# Minibinder mutations against a Hyphomicrobiales siderophore-interacting protein

The covered surface of this siderophore-interacting protein from Hyphomicrobiales comprised a helix, a nearby strand and the surrounding loops. An 88-residue minibinder met it mainly through its first strand, its first helix and the loop between them. All structures and binding outcomes here were computed, and none was measured.

Target sequence: MGDRLGLTNPEGRFQLPENTEWIFLFADFTGLPAVGRILEELPTGYRVTAHVEVPHCSDRQVLHSAAELDLNWHESYGHGDRPTRLLDIARAVTLPDGPGYIWIAGEVTAASEARKHFRDDLGFDKERLTSVGYWIEGQARG

Starting binder: REVVLKVDEDMKSSRGLPLVARAFGRLVEYALGRNYEPRLDDLALVARAPDATLSHRVEIDGRRYRFTVSSFERDGQPYLEIRLREVR

A model of the two together, with the target as the first chain:
């Protein structure tokens, strides 16, 4: 273990499966630019719920989409022993019925744990579930 | 002693780079307790160039750091890697 964070490359592109009726986006602040682009590129006809964590309320952005957007802001970095609340946010949602797509972006461990929650705890289809890590908190695990 | 942020092509646009710079600054504040935000011009310069690196020293509150931003392509995917590392 060195004095540096471990590195991972983003591999999780946003790619909608066929027959997708709803979309959930989860991101910490490092994922907000990608969420913004995804929302701008979506056509009409989709229902999108976005959960975006920012360090301060002043970091919120105006986001635009042709899709039906339910945008939820969360604040973090205030307290605790975690760099992000992505996992807690993911665990708090109720998924809609029907075929959906879930995309998760942020700190690599939090994003991976949120993906495991949807897959393992909720039984969500892994082919409709994408996560990507943009940064790694603290210490490498050996 | 270091902060690293990787961004993909979606974040290299002129709309995304200011948000990337601020996100990195928030990570530095969280991880190092320092107030530092990369210059937008440095990010933009590297983002426009394939396989490029910009690096320079930064002193923050009496501690010395090396700031590095690099552009890469891997498996056909472009990305930008931004790093602040404490040096001696």
């Amino acid at each position: 273990m060195g004095d540096r964070l471990g590195l991972t490359n983003p591999e999780g592109r946003f790619q909608l499966p066929e027959n997708t009726e709803w979309i959930f986006l989860f991101a910490d602040f490092t994922g907000l630019p990608a969420v913004g682009r995804i929302l701008e590129e979506l056509p009409t006809g989709y229902r999108v719920t976005a959960h975006v964590e920012v360090p301060h309320c002043s970091d919120r952005q105006v986001l635009h989409s042709a899709a039906e957007l339910d945008l939820n802001w969360h604040e973090s970095y205030g307290h605790g022993d975690r760099p992000t609340r992505l996992l807690d946010i993911a665990r708090a949602v109720t998924l809609p019925d029907g075929p959906g797509y879930i995309w998760i972006a942020g700190e690599v461990t939090a994003a991976s744990e949120a993906r495991k929650h949807f897959r393992d705890d909720l039984g969500f289809d892994k082919e409709r579930l994408t996560s990507v890590g943009y940064w790694i908190e603290g210490q490498a695990r050996g | 002693r270091e902060v690293v942020l990787k961004v993909d092509e979606d974040m290299k646009s002129s709309r995304g780079l200011p948000l990337v710079a601020r996100a990195f600054g928030r990570l530095v504040e969280y991880a190092l307790g320092r107030n530092y935000e990369p210059r937008l011009d440095d990010l933009a310069l590297v983002a426009r160039a394939p396989d490029a690196t910009l690096s320079h020293r930064v002193e923050i509150d009496g501690r010395r750091y090396r700031f590095t931003v690099s552009s890469f392509e891997r498996d056909g995917q472009p990305y930008l890697e931004i790093r602040l590392r404490e040096v001696r």

Each variant was made from, and compared with, the best design so far, called the incumbent. Mutations always refer to the binder.

## 1. L5I

The binder's Leu5, in the first strand, rested against target Thr30 and Tyr134. With isoleucine there, the variant was predicted to bind more weakly and was dropped. Ile5 only grazed those residues, suggesting that branching nearer the backbone fitted this spot less well.

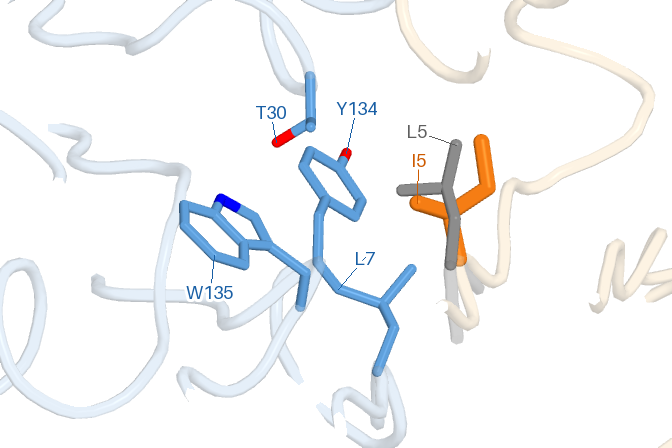
L5I is shown near target Thr30, Tyr134 and Trp135, with the old side chain gray, the new one orange and target residues blue. Here and below, any dashes link polar atoms that lie close in one sampled model; the text follows the consensus of the predictions, so the two can differ.

## 2. E2N, V4T and K6F

In the same binder strand, Glu2 had no stable contact, Val4 brushed target Tyr134 and Trp135, and Lys6 hydrogen-bonded to the backbones of target Thr8 and Tyr134. The variant came out ahead in the prediction and became the incumbent.

Phe6 kept the backbone bond to Tyr134 and lay against target Leu7, Thr8 and Tyr134, while Asn2 and Thr4 made only glancing contact. Binder Asp10 lost its salt bridge to target Arg37. The ring's added packing may have helped, but its contribution was not isolated.

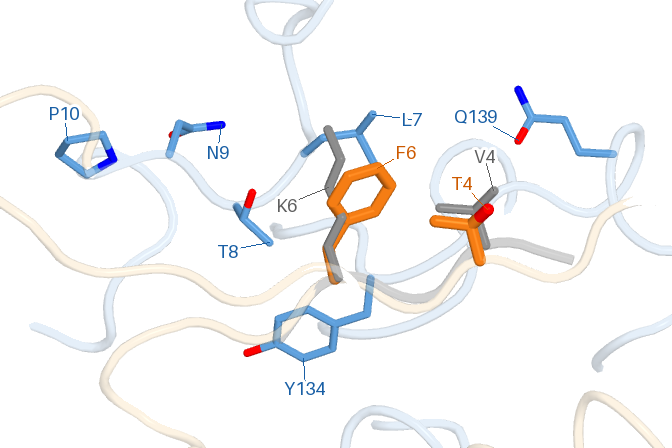
K6F and V4T are shown near target Leu7, Thr8, Tyr134 and Gln139.

## 3. D10L

Asp10, in the binder's loop, now leaned only on target Ala34. Leucine was predicted to boost binding and was carried forward. It reached target Ile38 as well as Ala34, so a hydrophobic side chain probably suited this patch better than a carboxylate without a steady partner.

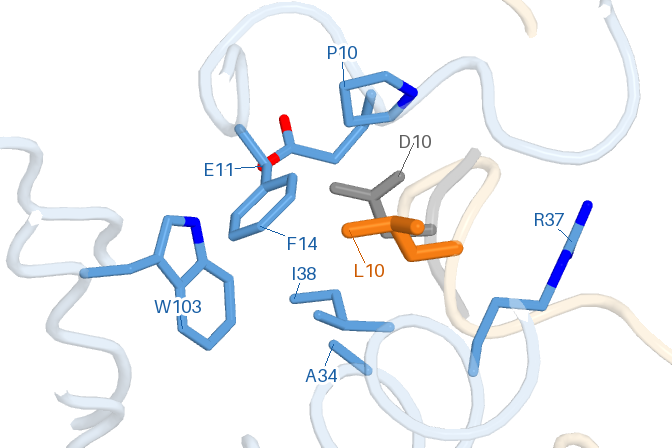
D10L is shown near target Ala34, Arg37 and Ile38.

## 4. A23L

Ala23, in the binder's first helix, sat against target Phe29. Enlarging it was computed to be strongly unfavorable, and the incumbent stayed.

Leu23 added contact with target Pro33, but the binder shifted, pulling its Leu5, Leu10 and Met11 away from target Tyr134, Ile38 and Ala34, respectively. The helix apparently needed a small residue here to seat closely.

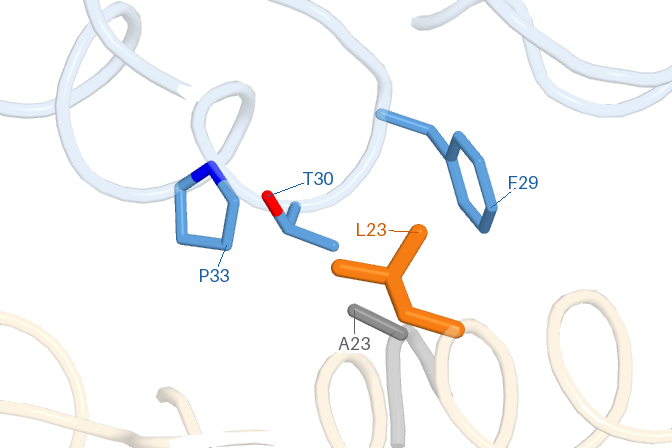
A23L is shown with target Phe29, Thr30 and Pro33.

## 5. T4L, L10H and A23L

Binder Thr4 skimmed target Tyr134 and Trp135, Leu10 covered target Ala34 and Ile38, and Ala23 met target Phe29. This combination came out far behind in the prediction and was discarded. No reliable binding mode emerged. A23L had been costly alone, so the other mutations could not be judged.

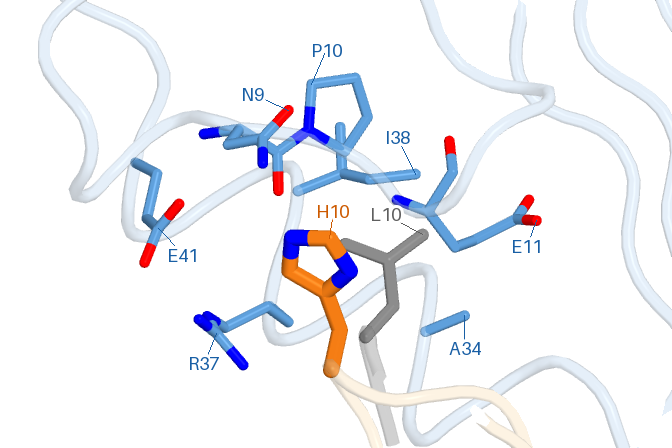
L10H, overlaid on the earlier pose, is shown near target Ala34, Arg37 and Ile38.

## 6. F6L

The binder's Phe6 lay against target Tyr134 and shared a backbone hydrogen bond with it. The leucine variant was predicted to bind much more weakly and was not kept.

The binder moved, Leu6 lost the backbone bond, and binder Leu5 and Asp8 lost packing and a hydrogen bond to Tyr134, respectively. The ring may have steadied the strand, although the original lysine had supported the backbone bond without one.

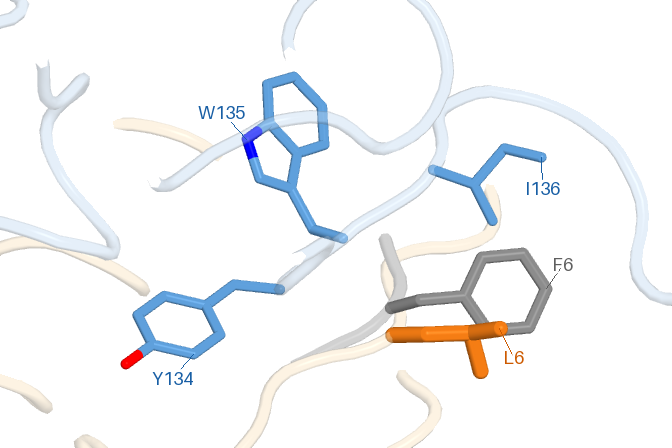
F6L is shown near target Tyr134, Trp135 and Ile136, with the old binder overlaid on the new pose.

## 7. M11Y, L19V and A23L

Met11 in the binder's loop touched target Pro33, Ala34 and Tyr134. In its helix, Leu19 touched target Pro33 and Gln61, and Ala23 target Phe29. Together the mutations were predicted to diminish binding, leaving the incumbent in place.

In a shifted pose, Tyr11 hydrogen-bonded to the target's Thr30 backbone but left Ala34 and Tyr134, and Val19 no longer reached Gln61. New bonds from the binder's N-terminus to target Glu137 and Gly138 may explain why the setback was smaller than with A23L alone.

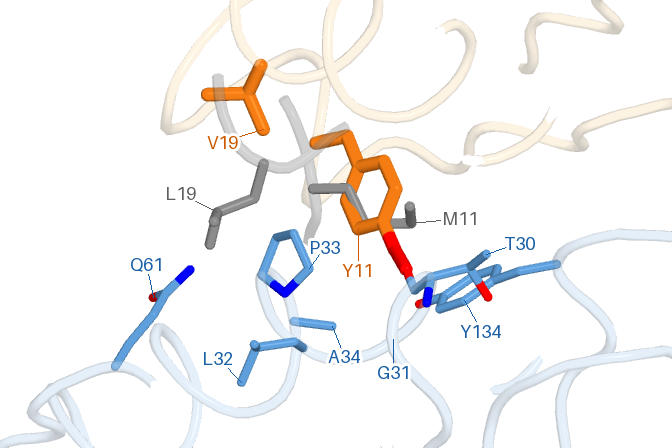
M11Y and L19V are shown near target Thr30, Pro33, Ala34, Gln61 and Tyr134.

## 8. E9K, R15Y and R26I

In the binder's loop, the Glu9 backbone hydrogen-bonded to target Arg37, and Arg15 paired with target Glu40. Its helical Arg26 lay across target Phe29, Pro55 and His56, hydrogen-bonding to His56 and forming a salt bridge with Asp59. Predicted binding was much weaker, and the variant was set aside.

The pose changed and Lys9 found no lasting partner. Tyr15 gained packing around Glu40, while Ile26 retained only Phe29 and Pro55. Losing both arginines' salt bridges plausibly contributed.

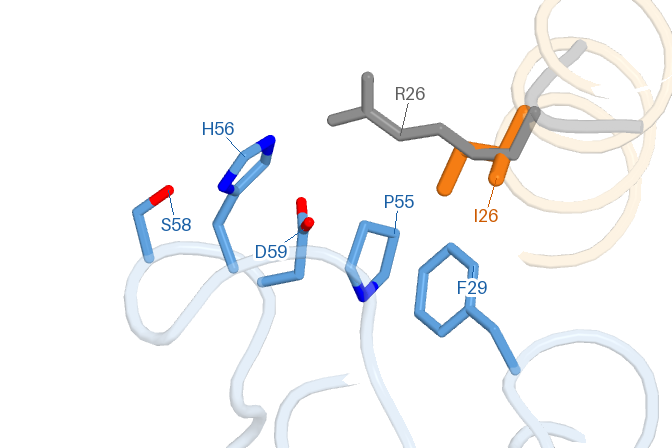
R26I is shown with target Phe29, Pro55, His56 and Asp59.

## 9. L5F, A23E and L27V

Binder Leu5 and Leu27 both contacted target Thr30, along with Tyr134 and Trp135 respectively, while binder Ala23 faced target Phe29. The mutations were computed to be highly unfavorable and were dropped. The binder could not be placed with confidence. Crowding at position 5 or a buried charge at position 23 could have been responsible.

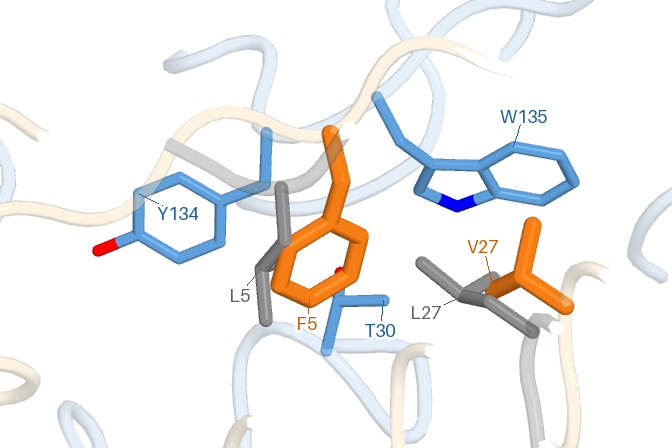
L5F and L27V are shown near target Thr30, Tyr134 and Trp135.

## 10. L5H, R22Q and R26K

The binder's Leu5 touched target Thr30 and Tyr134, its helical Arg22 rested on target Phe29, and its Arg26 bonded to target His56 and Asp59. The prediction put this variant far behind the incumbent, which stayed.

In the altered pose, His5 kept its packing and bonded to the Tyr134 backbone, but Gln22 disengaged. Lys26 preserved the salt bridge and lost His56. Charge alone may not have replaced arginine's reach and hydrogen bonding, though the other mutations clouded that reading.

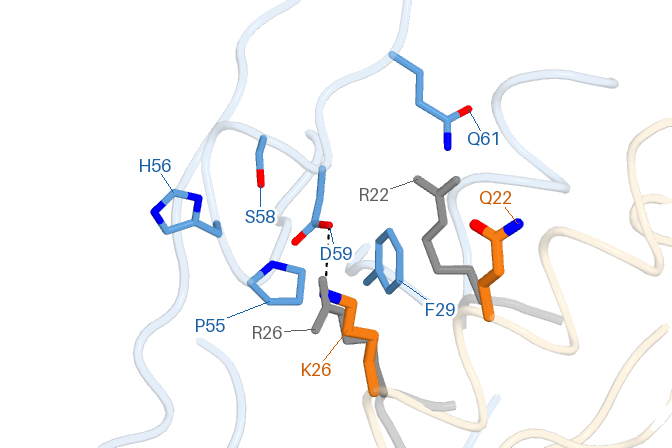
R26K and R22Q are shown near target Phe29, Pro55, His56 and Asp59.

## 11. Q77E

Gln77, in the binder's fourth strand, had no persistent target contact. Glutamate left predicted binding about the same and was not adopted. It formed a salt bridge with target Arg13, perhaps too exposed to water to add much.

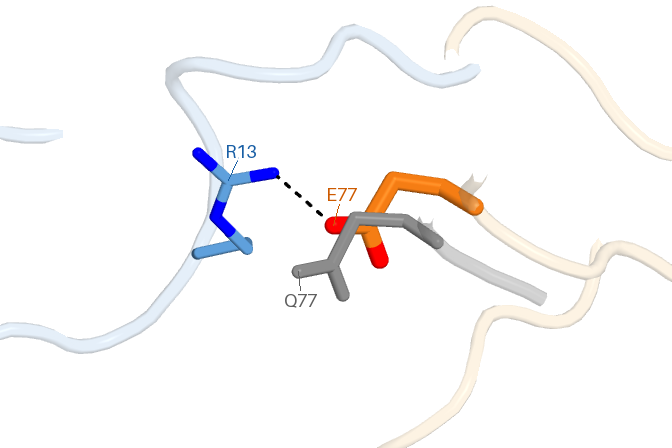
Q77E is shown with target Arg13.

## 12. L5F, R26M and E29Y

Binder Leu5 lay on target Thr30 and Tyr134, Arg26 engaged target His56 and Asp59, and the binder's helical Glu29 had no steady partner. The variant was predicted to bind far more weakly and was discarded. Its placement was uncertain, so contacts offered no explanation, although methionine could not have supplied the salt bridge.

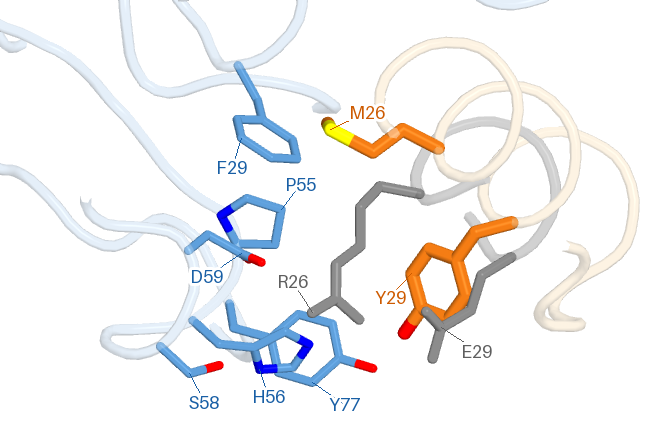
R26M and E29Y, overlaid on the earlier pose, are shown near target Phe29, His56, Asp59 and Tyr77.

## 13. N2S, V3I and S13T

In the binder's first strand, Asn2 brushed target Gln139 and Arg141, and Val3 made no stable contact. Its loop residue Ser13 grazed target Arg37. The set was computed to be favorable and became the incumbent.

As the pose adjusted, Ser2 hydrogen-bonded to the target's Gly138 backbone and Ile3 settled against target Glu137, while Thr13 still only grazed Arg37. Binder Thr4 gained a backbone bond to target Ile136, and binder Arg1 paired with Glu137. Longer strand pairing probably helped, but no single mutation could be credited.

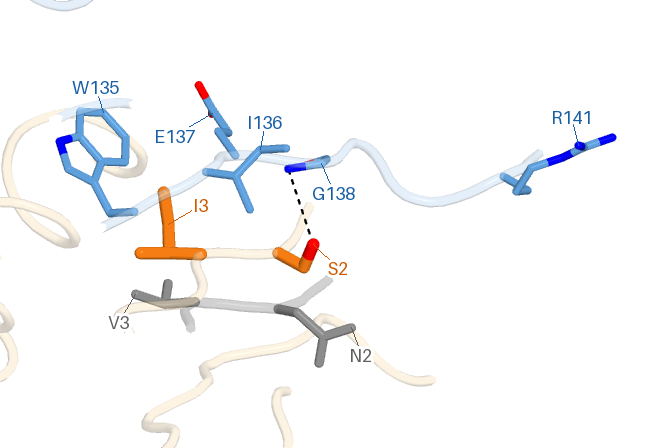
N2S and V3I are shown near target Ile136, Glu137 and Gly138.

## 14. G16Y, A23L and L27F

Along the binder's helix, Gly16 skimmed target Pro33, Ala23 met target Phe29 and Thr30, and Leu27 met target Thr30 and Trp135. The bulkier set was predicted to diminish binding sharply and was not kept.

Tyr16 made new contacts from target Pro33 to Glu40, and Phe27 also reached the target's Leu5. However, the binder shifted, and its Arg1 and Ser2 lost their bonds to target Glu137 and Gly138. Added bulk, again including A23L, seemingly displaced the strand.

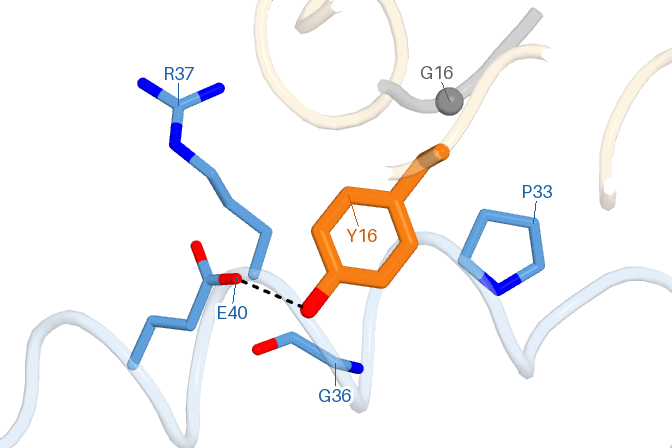
G16Y is shown with target Pro33, Gly36, Arg37 and Glu40.

## 15. I3G, R26L and R74K

Binder Ile3 rested on target Glu137, Arg26 bonded to target His56 and Asp59, and Arg74, in the binder's third strand, paired with target Glu11. This variant fell far behind in the prediction and was dropped. No dependable pose was found. Glycine may have loosened the strand, and leucine lacked arginine's polar tip.

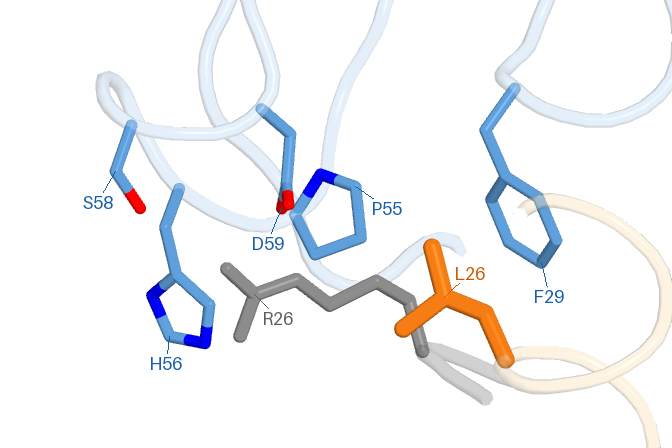
R26L is shown with target Phe29, Pro55, His56 and Asp59.

## 16. E9M, L19Y and R74Q

The binder's Glu9 backbone bonded to target Arg37, its Leu19 touched target Pro33 and Gln61, and its Arg74 formed a salt bridge with target Glu11. The combination was computed to be very unfavorable, so the incumbent remained.

Met9 disengaged, Gln74 lost the salt bridge, and Tyr19 lay against target Phe29, Leu32 and Pro33. The binder moved, separating its Leu5 and Asp8 from target Tyr134. These losses likely outweighed the new packing.

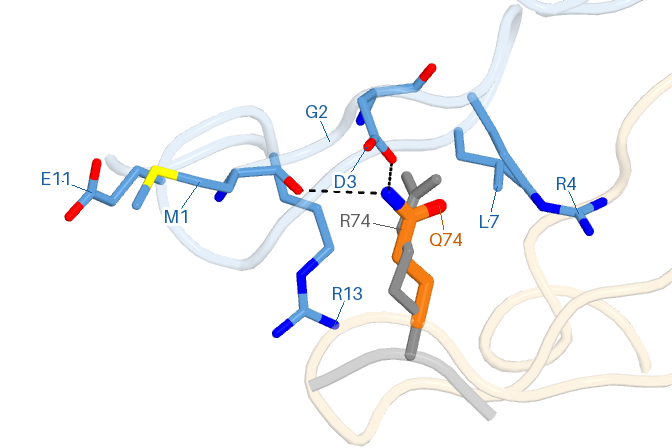
R74Q is shown near target Gly2, Asp3, Arg4 and Glu11.

## 17. T4F

Binder Thr4 shared a backbone hydrogen bond with target Ile136. With phenylalanine, the design was predicted to bind more weakly, and the mutation was dropped.

Phe4 spread over target Trp135, Ile136 and Gln139, but the backbone bond disappeared, as did a bond from binder Ser2 to target Gly138. Side-chain packing apparently did not make up for poorer strand pairing.

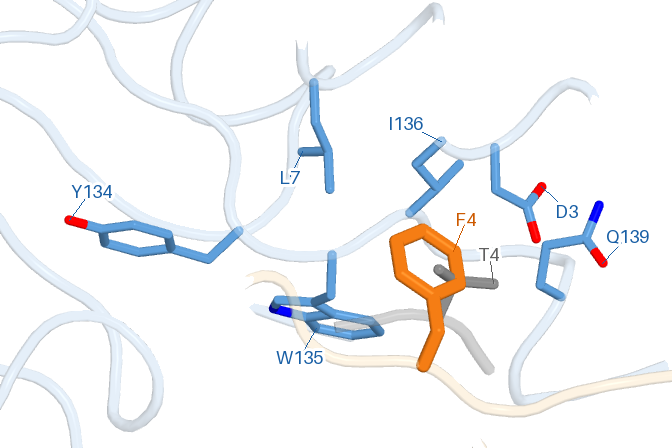
T4F is shown near target Trp135, Ile136 and Gln139.

## The final design and the target's preferences

Variant 13 was the overall best, with a confidently modelled interface and far tighter predicted binding than the start. Its net mutations were E2S, V3I, V4T, K6F, D10L and S13T.

Final binder: RSITLFVDELMKTSRGLPLVARAFGRLVEYALGRNYEPRLDDLALVARAPDATLSHRVEIDGRRYRFTVSSFERDGQPYLEIRLREVR

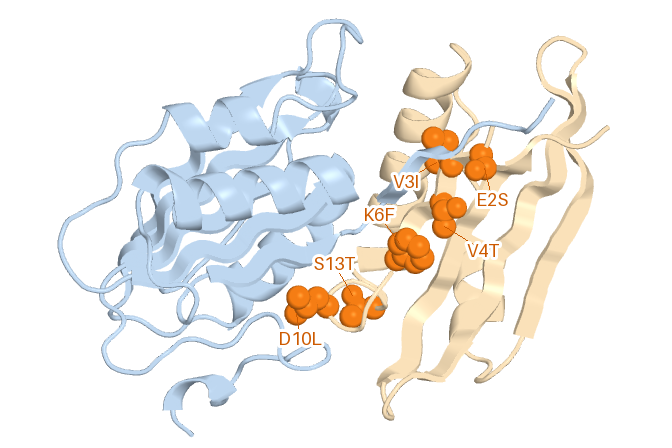
The final complex is shown with the target pale blue, the binder pale orange and side chains that differ from the start as orange spheres.

The predictions favored a binder strand whose Ser2, Thr4 and Phe6 paired backbone to backbone with target Gly138, Ile136 and Tyr134. Leucine was preferred to isoleucine at binder position 5, and phenylalanine to leucine at position 6. On the target's helix, they favored hydrophobic Leu10 against Ala34 and Ile38, and small Ala23 against Phe29 and Thr30.

Binder Met11, Leu19 and Leu27 supplied further nonpolar packing, and Tyr30 hydrogen-bonded to target Glu137. Binder arginines met the target's acidic residues: Arg1 with Glu137, Arg15 with Glu40, Arg22 and Arg26 with Asp59, and Arg74 with Glu11. None of these was mutated alone, though every variant replacing Arg26 came out far behind in the prediction.

The predictions argued against enlarging binder positions 4 and 23, and against gaining local contacts at the expense of the strand pairing or the packing around target Tyr134.